# Design review: a minibinder against Trypanosoma Arp2/3 complex subunit 5

Target sequence: MTQLTQIIDKLDTTTFPDMTFSSIRTIANYMNSHTTNNNDIENDISTLNTQQRDILMKVLYCCLANDSRSSATYFRWHEKLHAVAGSGAIIRVMTDRPKDTGEQTNNNRK

Starting binder sequence: STRRAVREAGEVAAELFDDEFAIKFFESLSDGDAGIVAKIFLSTVTDPKNYAFLKKRNAEKTEEFIEALKELIEEVEN

Folding the sequences together gives this model.
């Protein structure tokens, strides 16, 4: 299913430090509504590409920070996402800064 | 105390990852959630490929973060 991909694709992550819980509430509601069906969680995650998985990982940390009452849901989604994406995704989320400074772009191309 | 250990982990993470969000993130967690997160991060940082990457970025803060995560886990479990 692509409902989750549609929601993620509409997020503007270019200003990610300003990502607020109100801006990700749709994803949070989606995850809370789908927490009782593990197969659906795994299926949704399997349809995401690497960039979408990184966005979801960052969303999960924002949800944990802002909606502790539902943290069990967010840890469940995190567990499934981590199993597919690997721990390197966590490192990328923690080290990922908005790339508008351009520093690494010079290094990547000749 | 647990809250001190949480604050220290967030401060070290912010320096290691160059991201002030880490301070706010750790401080927002309940003690129980902080324990779960600390175990996730400890496992993540000590994975050999991630550890090698982080040591190249900041060896001193990498080691400080590992110790802060261990202390946080101990505080939560005591």
């Amino acid at each position: 299913m692509t409902q989750l991909t549609q929601i993620i694709d509409k997020l503007d992550t270019t200003t990610f430090p300003d990502m607020t819980f109100s801006s990700i509430r749709t994803i949070a509601n989606y995850m809370n509504s789908h927490t009782t069906n593990n197969n659906d969680i795994e299926n949704d995650i399997s349809t995401l590409n690497t960039q979408q998985r990184d966005i979801l990982m960052k969303v999960l940390y924002c949800c944990l920070a802002n909606d502790s009452r539902s943290s069990a849901t967010y840890f469940r989604w995190h567990e499934k996402l981590h199993a597919v994406a690997g721990s390197g995704a966590i490192i990328r989320v923690m080290t990922d800064r908005p790339k508008d400074t351009g520093e690494q772009t010079n290094n990547n191309r000749k | 105390s647990t809250r001190r250990a949480v604050r220290e982990a967030g401060e070290v993470a912010a320096e290691l990852f160059d991201d002030e969000f880490a301070i706010k993130f750790f401080e927002s967690l309940s003690d129980g959630d902080a324990g779960i997160v600390a175990k996730i991060f400890l496992s993540t940082v000590t994975d050999p490929k991630n550890y090698a990457f982080l040591k190249k970025r900041n060896a001193e803060k990498t080691e400080e973060f590992i110790e802060a995560l261990k202390e946080l886990i101990e505080e939560v479990e005591n």

The target is actin-related protein 2/3 complex subunit 5 from Trypanosoma, or possibly one domain of it, and the binder is a helical design of 78 residues. The site is mostly helical. Target residues Y61, L64, A65, F75, I90, I91 and M94 form a largely hydrophobic surface, while target S71, S87 and R97 offer polar partners.

All structures and all changes in binding described here come from computation, with none measured. Each round makes one or more swaps in the parent sequence, meaning the best design up to that point, and is judged against it.

## Helix 3 and the neighboring contacts

Round 1 swaps D to P at position 33, and the variant is predicted to behave as a severely compromised binder. In the parent sequence, D33 on helix 3 hydrogen bonds to target S71 and rests against target F75. With proline, no reliable bound arrangement emerges. Proline cannot make that side-chain hydrogen bond and may also disturb the helix.

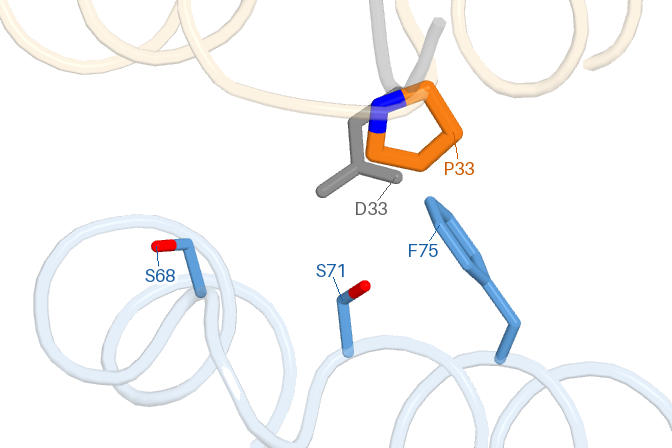
D to P at position 33 near target S68, S71 and F75, with the old side chain in gray, the new one in orange and target residues in blue. Throughout, dashed lines are the polar contacts of just the one model drawn; the text goes by what most predictions agree on, which may be fewer bonds.

In round 2, S to D at position 28 produces far looser predicted binding than the parent sequence. Binder S28, on helix 2, sits against target A65 and hydrogen bonds to its backbone, whereas aspartate only grazes target A65 and S68. Binder F21 and F25 pick up some packing, but the salt bridge from binder D18 to target R97 disappears. The small serine hydroxyl appears to suit this spot better than a carboxylate.

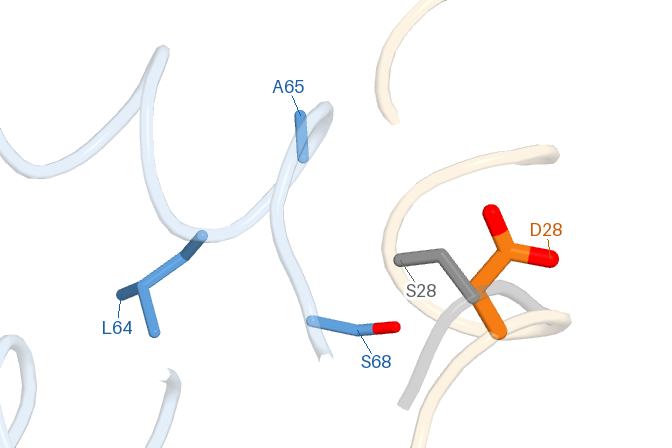
S to D at position 28, with target L64, A65 and S68.

After round 3, T to N at position 44, the binder is expected to show a large loss in affinity. Binder T44, on helix 3, nestles among target S87, I90 and I91, and the asparagine variant cannot be placed with confidence. Threonine's methyl group probably suits the isoleucines in a way that a polar amide does not.

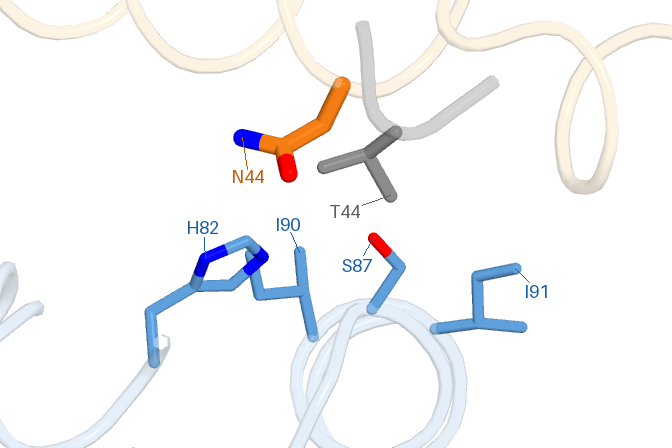
T to N at position 44, with target H82, S87, I90 and I91.

Round 4 swaps F to A at position 41, and the variant is modelled as a much poorer binder. Binder F41 reaches from helix 3 to target Y61, I90 and M94. With alanine, the binding geometry becomes uncertain, plausibly because a methyl group cannot fill the hydrophobic space that the ring occupies.

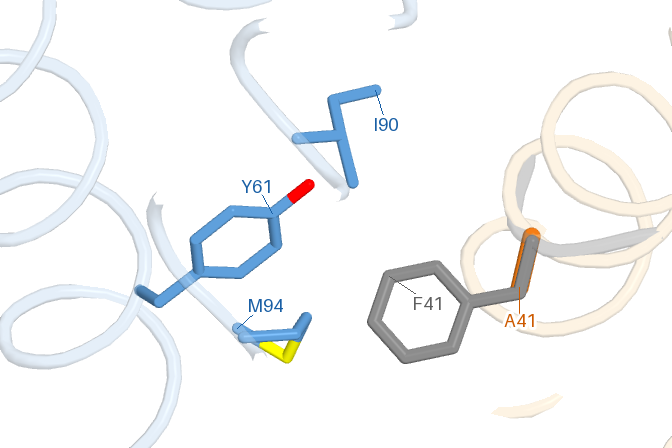
F to A at position 41, with target Y61, I90 and M94.

Round 5 combines F to L at position 17 with D to L at position 33, producing far weaker computed binding. In the parent sequence, F17 on helix 1 lies against target M94 and T95, while binder D33 engages target S71 and F75. The variant gives no dependable complex. It loses an aromatic ring and a hydrogen-bonding group together, so the cost cannot be assigned to either swap.

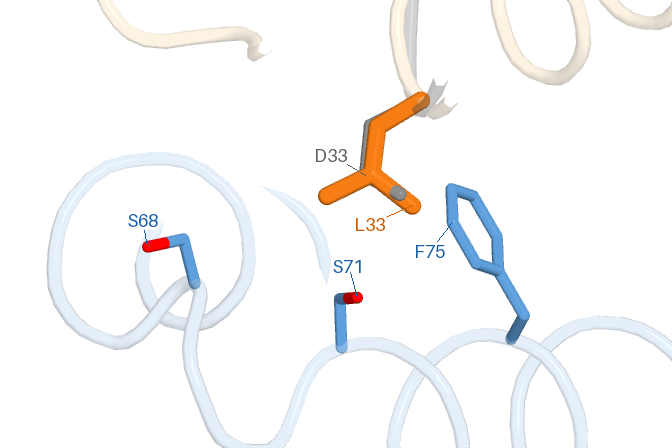
D to L at position 33, with target S68, S71 and F75.

After F to D at position 41 in round 6, predicted affinity falls steeply. The packing against target Y61, I90 and M94 has no identifiable replacement, since the variant's placement is unreliable. Like alanine, aspartate removes the large nonpolar surface, which is the likely shared problem. Burying its charge would add a further penalty.

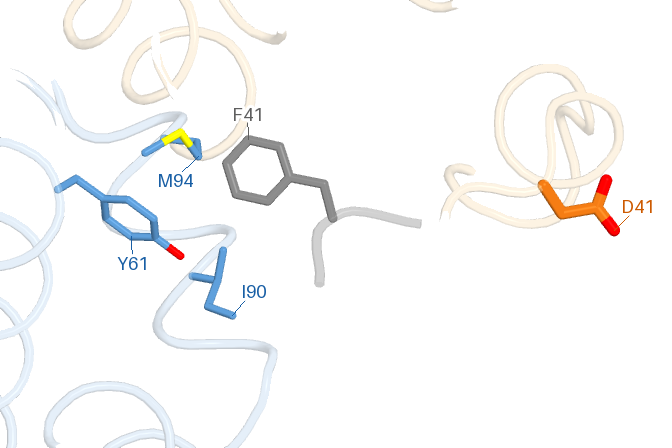
F to D at position 41, with target Y61, I90 and M94.

Round 7 swaps L to K at position 54, giving what is predicted to be a badly impaired binder. Binder L54, on helix 4, only brushes target I91, yet the lysine variant has no well-defined position on the target. So light a contact does not explain the result. The leucine may help hold the binder's own helices together.

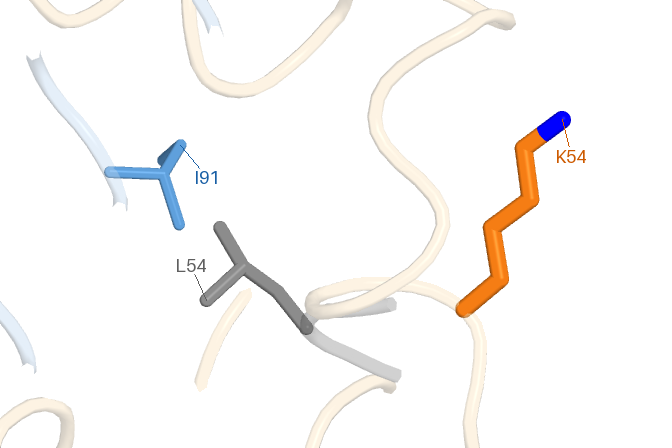
L to K at position 54, with target I91.

In round 8, T to Q at position 44 produces much looser modelled binding. The threonine's fit against target S87, I90 and I91 again gives way to an uncertain complex. Since both the shorter and the longer amide fare poorly, the position seems to prefer a compact, partly nonpolar side chain.

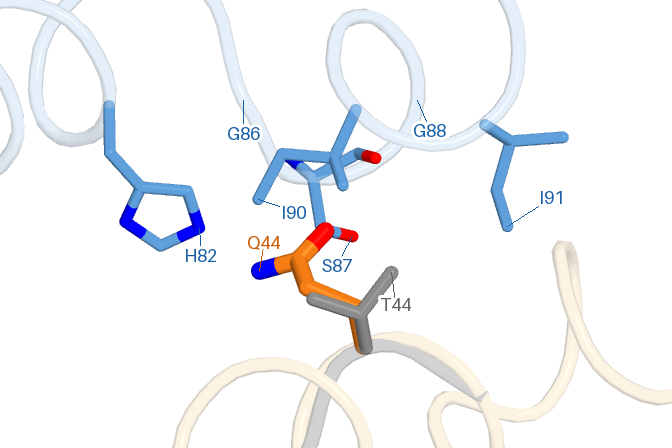
T to Q at position 44, with target residues including H82, S87, I90 and I91.

## Around helices 1 and 2

After round 9, L to A at position 29, the binder is predicted to suffer a large loss in affinity. Binder L29, in the loop after helix 2, leans on target L64. With alanine, the binder shifts and this residue meets target F75 instead. Binder S28 loses its hold on target A65, and the salt bridge to target R97 passes from binder D18 to D19. New packing by binder F21 and F25 apparently does not compensate, suggesting that the leucine helps set how the binder sits.

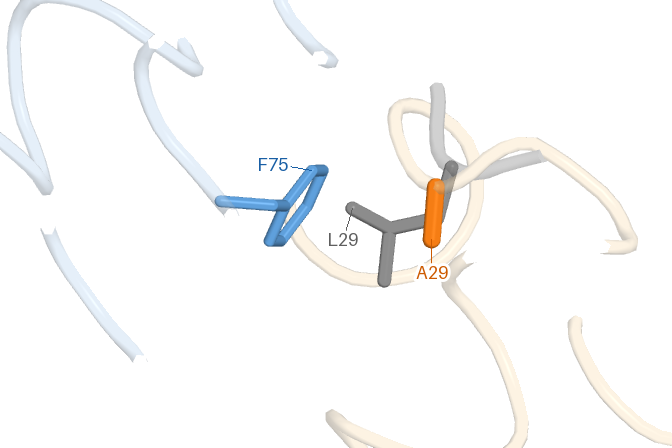
L to A at position 29, with target F75.

Round 10 swaps F to E at position 25, and the variant is computed to be a far weaker binder. Binder F25, on helix 2, presses against target Y61. The glutamate variant finds no convincing fit, probably because a charged group is poorly suited to the hydrophobic patch around target Y61, L64 and A65.

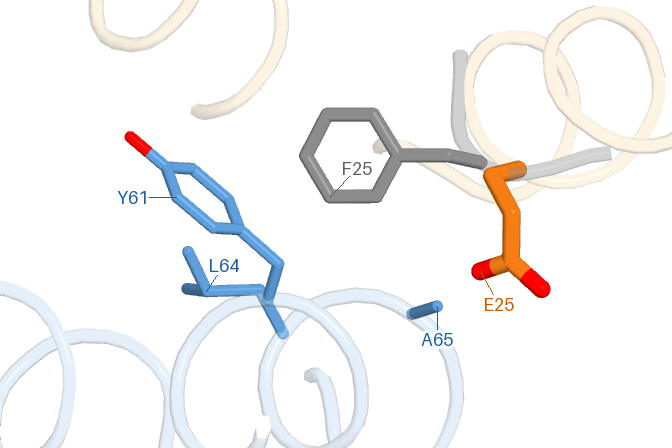
F to E at position 25, with target Y61, L64 and A65.

In round 11, S to V at position 28 produces much looser predicted binding, with no trustworthy model of the complex. Valine cannot reproduce the serine's side-chain hydrogen bond to the backbone of target A65, and its branching may crowd the contact. Charge alone is therefore unlikely to be what this position rejects.

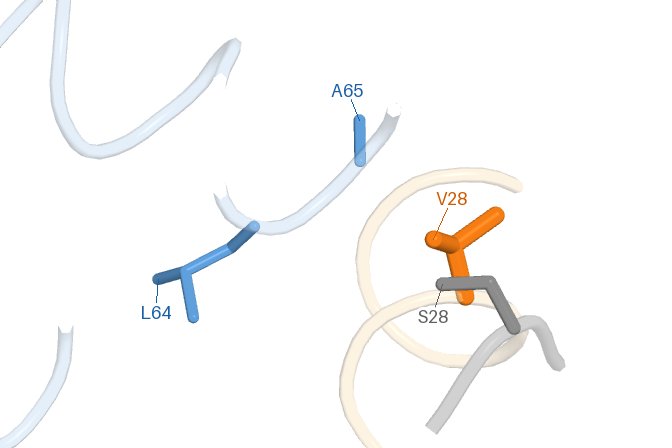
S to V at position 28, with target L64 and A65.

After round 12, which pairs F to N at position 17 with I to S at position 40, expected affinity drops sharply. In the parent sequence, F17 covers target M94 and T95, and binder I40 on helix 3 meets target F75 and H78. The variant's bound arrangement is unresolved. Both swaps replace hydrophobic side chains with smaller polar ones, a plausible cause, though their effects cannot be separated.

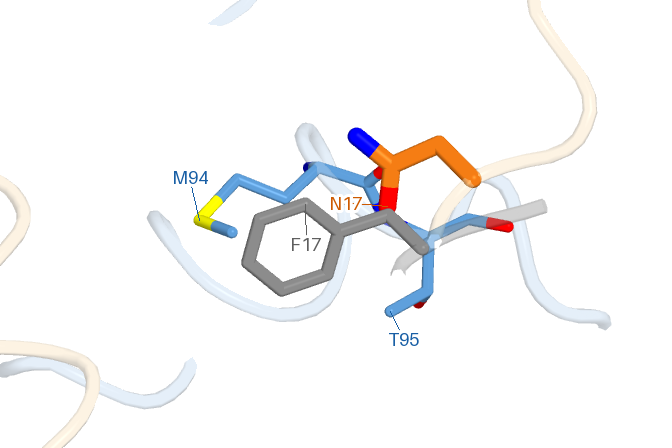
F to N at position 17, with target M94 and T95.

Round 13 swaps S to W at position 28, and the variant is predicted to behave as a greatly weakened binder. It cannot be seated reliably, and the bulky indole probably has no room where serine approaches target A65. Aspartate, valine and tryptophan are all larger than serine and all lack its hydroxyl, so size and hydrogen bonding both remain possible explanations.

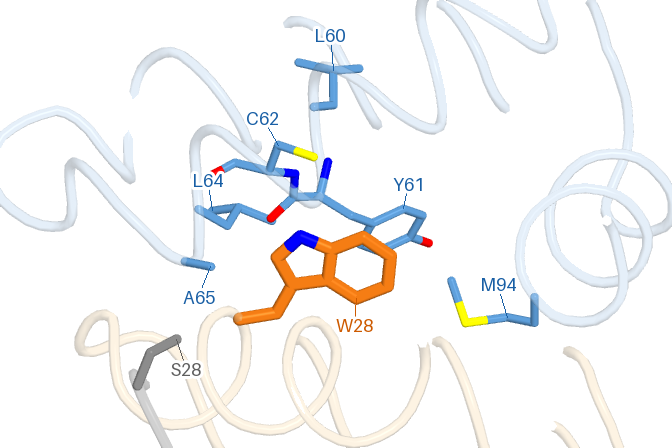
S to W at position 28, with target residues including Y61, L64, A65 and M94.

In round 14, F to Y at position 17 produces far looser computed binding. The swap merely adds a hydroxyl to the ring that lies on target M94 and T95, yet the complex becomes uncertain. A snug nonpolar fit specific to phenylalanine would account for this and agree with the paired leucine and asparagine swaps.

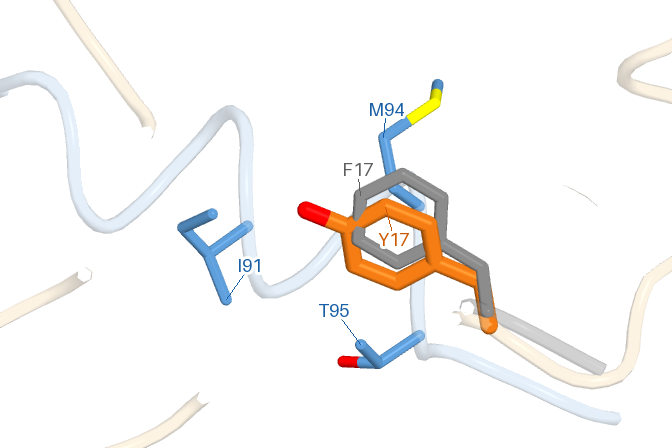
F to Y at position 17, with target I91, M94 and T95.

After F to Y at position 25 in round 15, the binder shows a large predicted loss in affinity. Phenylalanine contacts target Y61, but the tyrosine variant yields no credible binding geometry. Taken with the glutamate result, this suggests that a polar group is unwelcome here even on an aromatic ring.

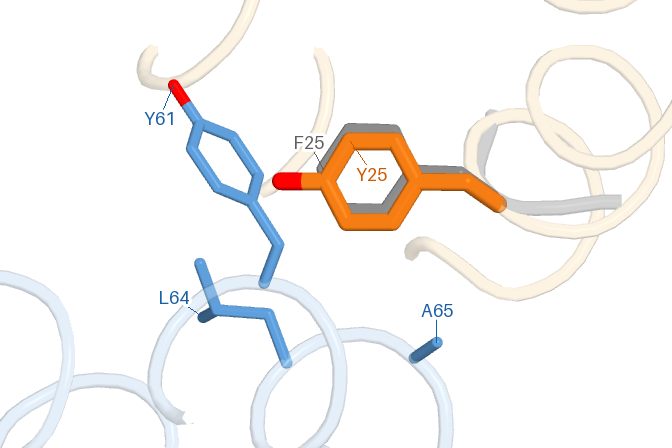
F to Y at position 25, with target Y61, L64 and A65.

## The binder's loops and adjoining helices

Round 16 swaps D to E at position 47, and the variant is predicted to behave as an improved binder. Binder D47, in the loop between helices 3 and 4, scarcely reaches target S87. Glutamate is longer by a methylene and forms a hydrogen bond with it, the likely source of the gain. The salt bridge from binder D18 to target R97 is lost, so it appears dispensable. This variant becomes the parent sequence.

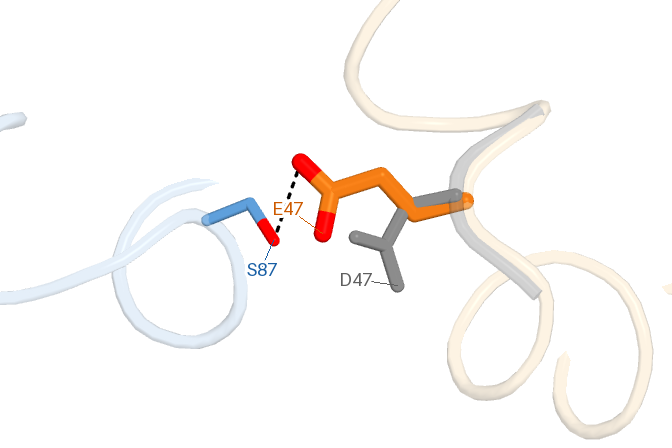
D to E at position 47, with target S87.

Round 17 combines F to L at position 25 with I to R at position 36, producing tighter predicted binding than the new parent sequence. Where phenylalanine meets target Y61, leucine also engages target L64 and A65, and binder F21 now settles against target Y61, C62 and A65. On helix 3, arginine keeps the isoleucine's contact with target F75, presumably through its aliphatic stem.

A smaller, still nonpolar residue at position 25 may let helix 2 fit more closely, consistent with the poor showing of glutamate and tyrosine. Neither swap is tested alone, however, so neither can take the credit. Both carry forward.

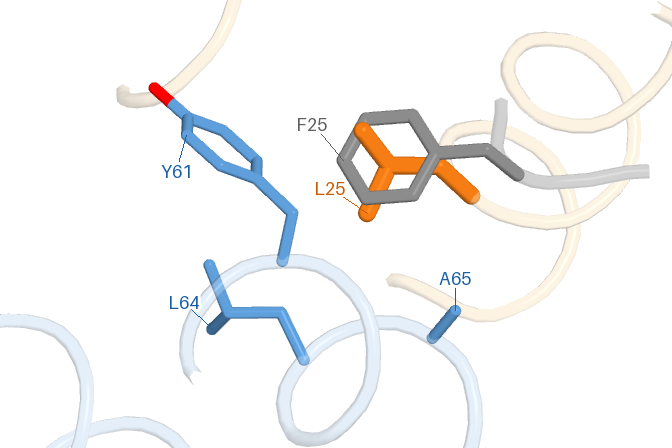
F to L at position 25, with target Y61, L64 and A65.

After round 18, D to L at position 19, the binder is expected to gain affinity over the parent sequence. Binder D19, in the loop between helices 1 and 2, only skims target F16, P17 and R97. Leucine makes real packing contact with target P17, M94 and R97. Although a nearby arginine might seem to call for an acid, its stem joins proline and methionine in offering nonpolar surface, which leucine probably uses better. The swap is kept.

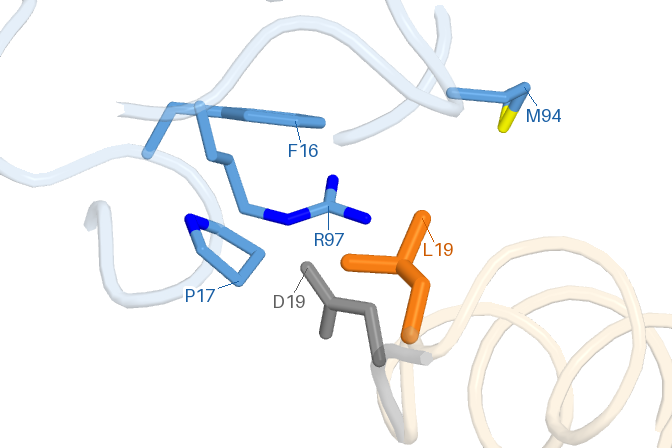
D to L at position 19, with target F16, P17, M94 and R97.

Round 19 pairs I to Y at position 40 with E to S at position 47, and the variant is modelled as roughly equivalent to the parent sequence. Tyrosine retains the contact with target H78 and trades target F75 for H82. Serine gives up the hydrogen bond to target S87 and stays barely in reach of it. A gain at one position may offset a loss at the other, or both effects may be small. Neither swap is kept.

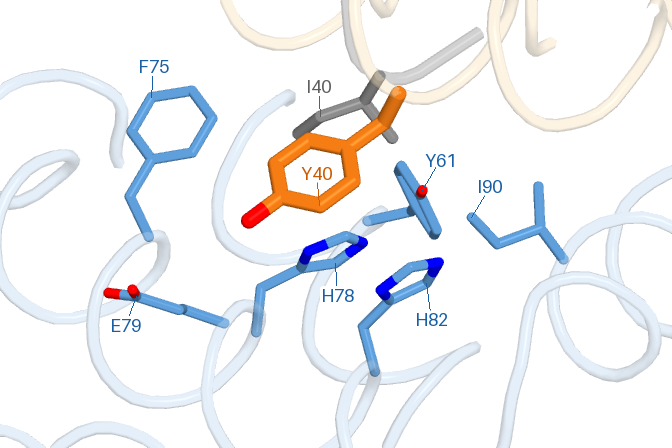
I to Y at position 40, with target residues including F75, H78 and H82.

## The whole interface

The best design is the variant from round 18. It carries D to L at position 19, F to L at position 25, I to R at position 36 and D to E at position 47. It is predicted to bind far better than the starting design, and its interface is modelled with confidence.

Final binder sequence: STRRAVREAGEVAAELFDLEFAIKLFESLSDGDAGRVAKIFLSTVTEPKNYAFLKKRNAEKTEEFIEALKELIEEVEN

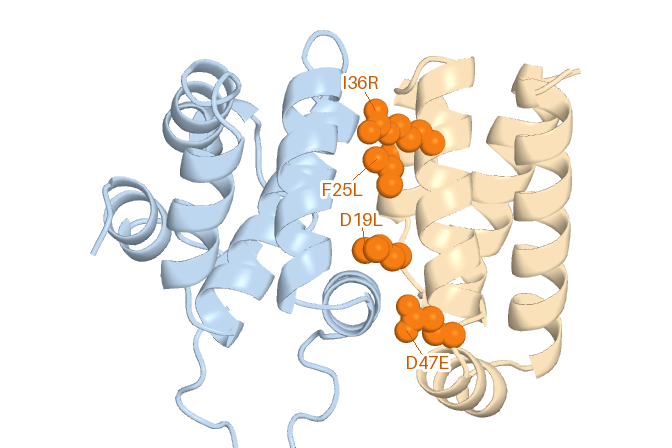
The final complex, with the target in pale blue, the binder in pale orange and the side chains that differ from the start as orange spheres.

The predictions favor a closely fitted hydrophobic interface. Binder F41 supplies a large nonpolar ring for target Y61, I90 and M94, and binder F17 does the same for target M94 and T95. Compact binder T44 suits target I90 and I91, and leucine is preferred at binder positions 29 and 54 over the alternatives tried. The patch around target Y61 and A65 takes binder F21 and L25, with L25 supported only in combination with binder R36. The surface at target P17, M94 and R97 favors leucine over aspartate at binder position 19.

The favored polar contacts appear to depend on reach: a small serine at binder position 28 for the backbone of target A65, aspartate at 33 for target S71, and glutamate rather than aspartate at 47 for target S87. Binder position 40 accepts isoleucine or, alongside serine at 47, tyrosine.

In the binder, the predictions argue against enlarging position 28, shrinking 29 or 41, placing proline at 33 or an amide at 44, and introducing an acid at 25 or 41 or lysine at 54. At positions 17 and 25, they favor keeping the side chain wholly nonpolar, avoiding even the hydroxyl of tyrosine.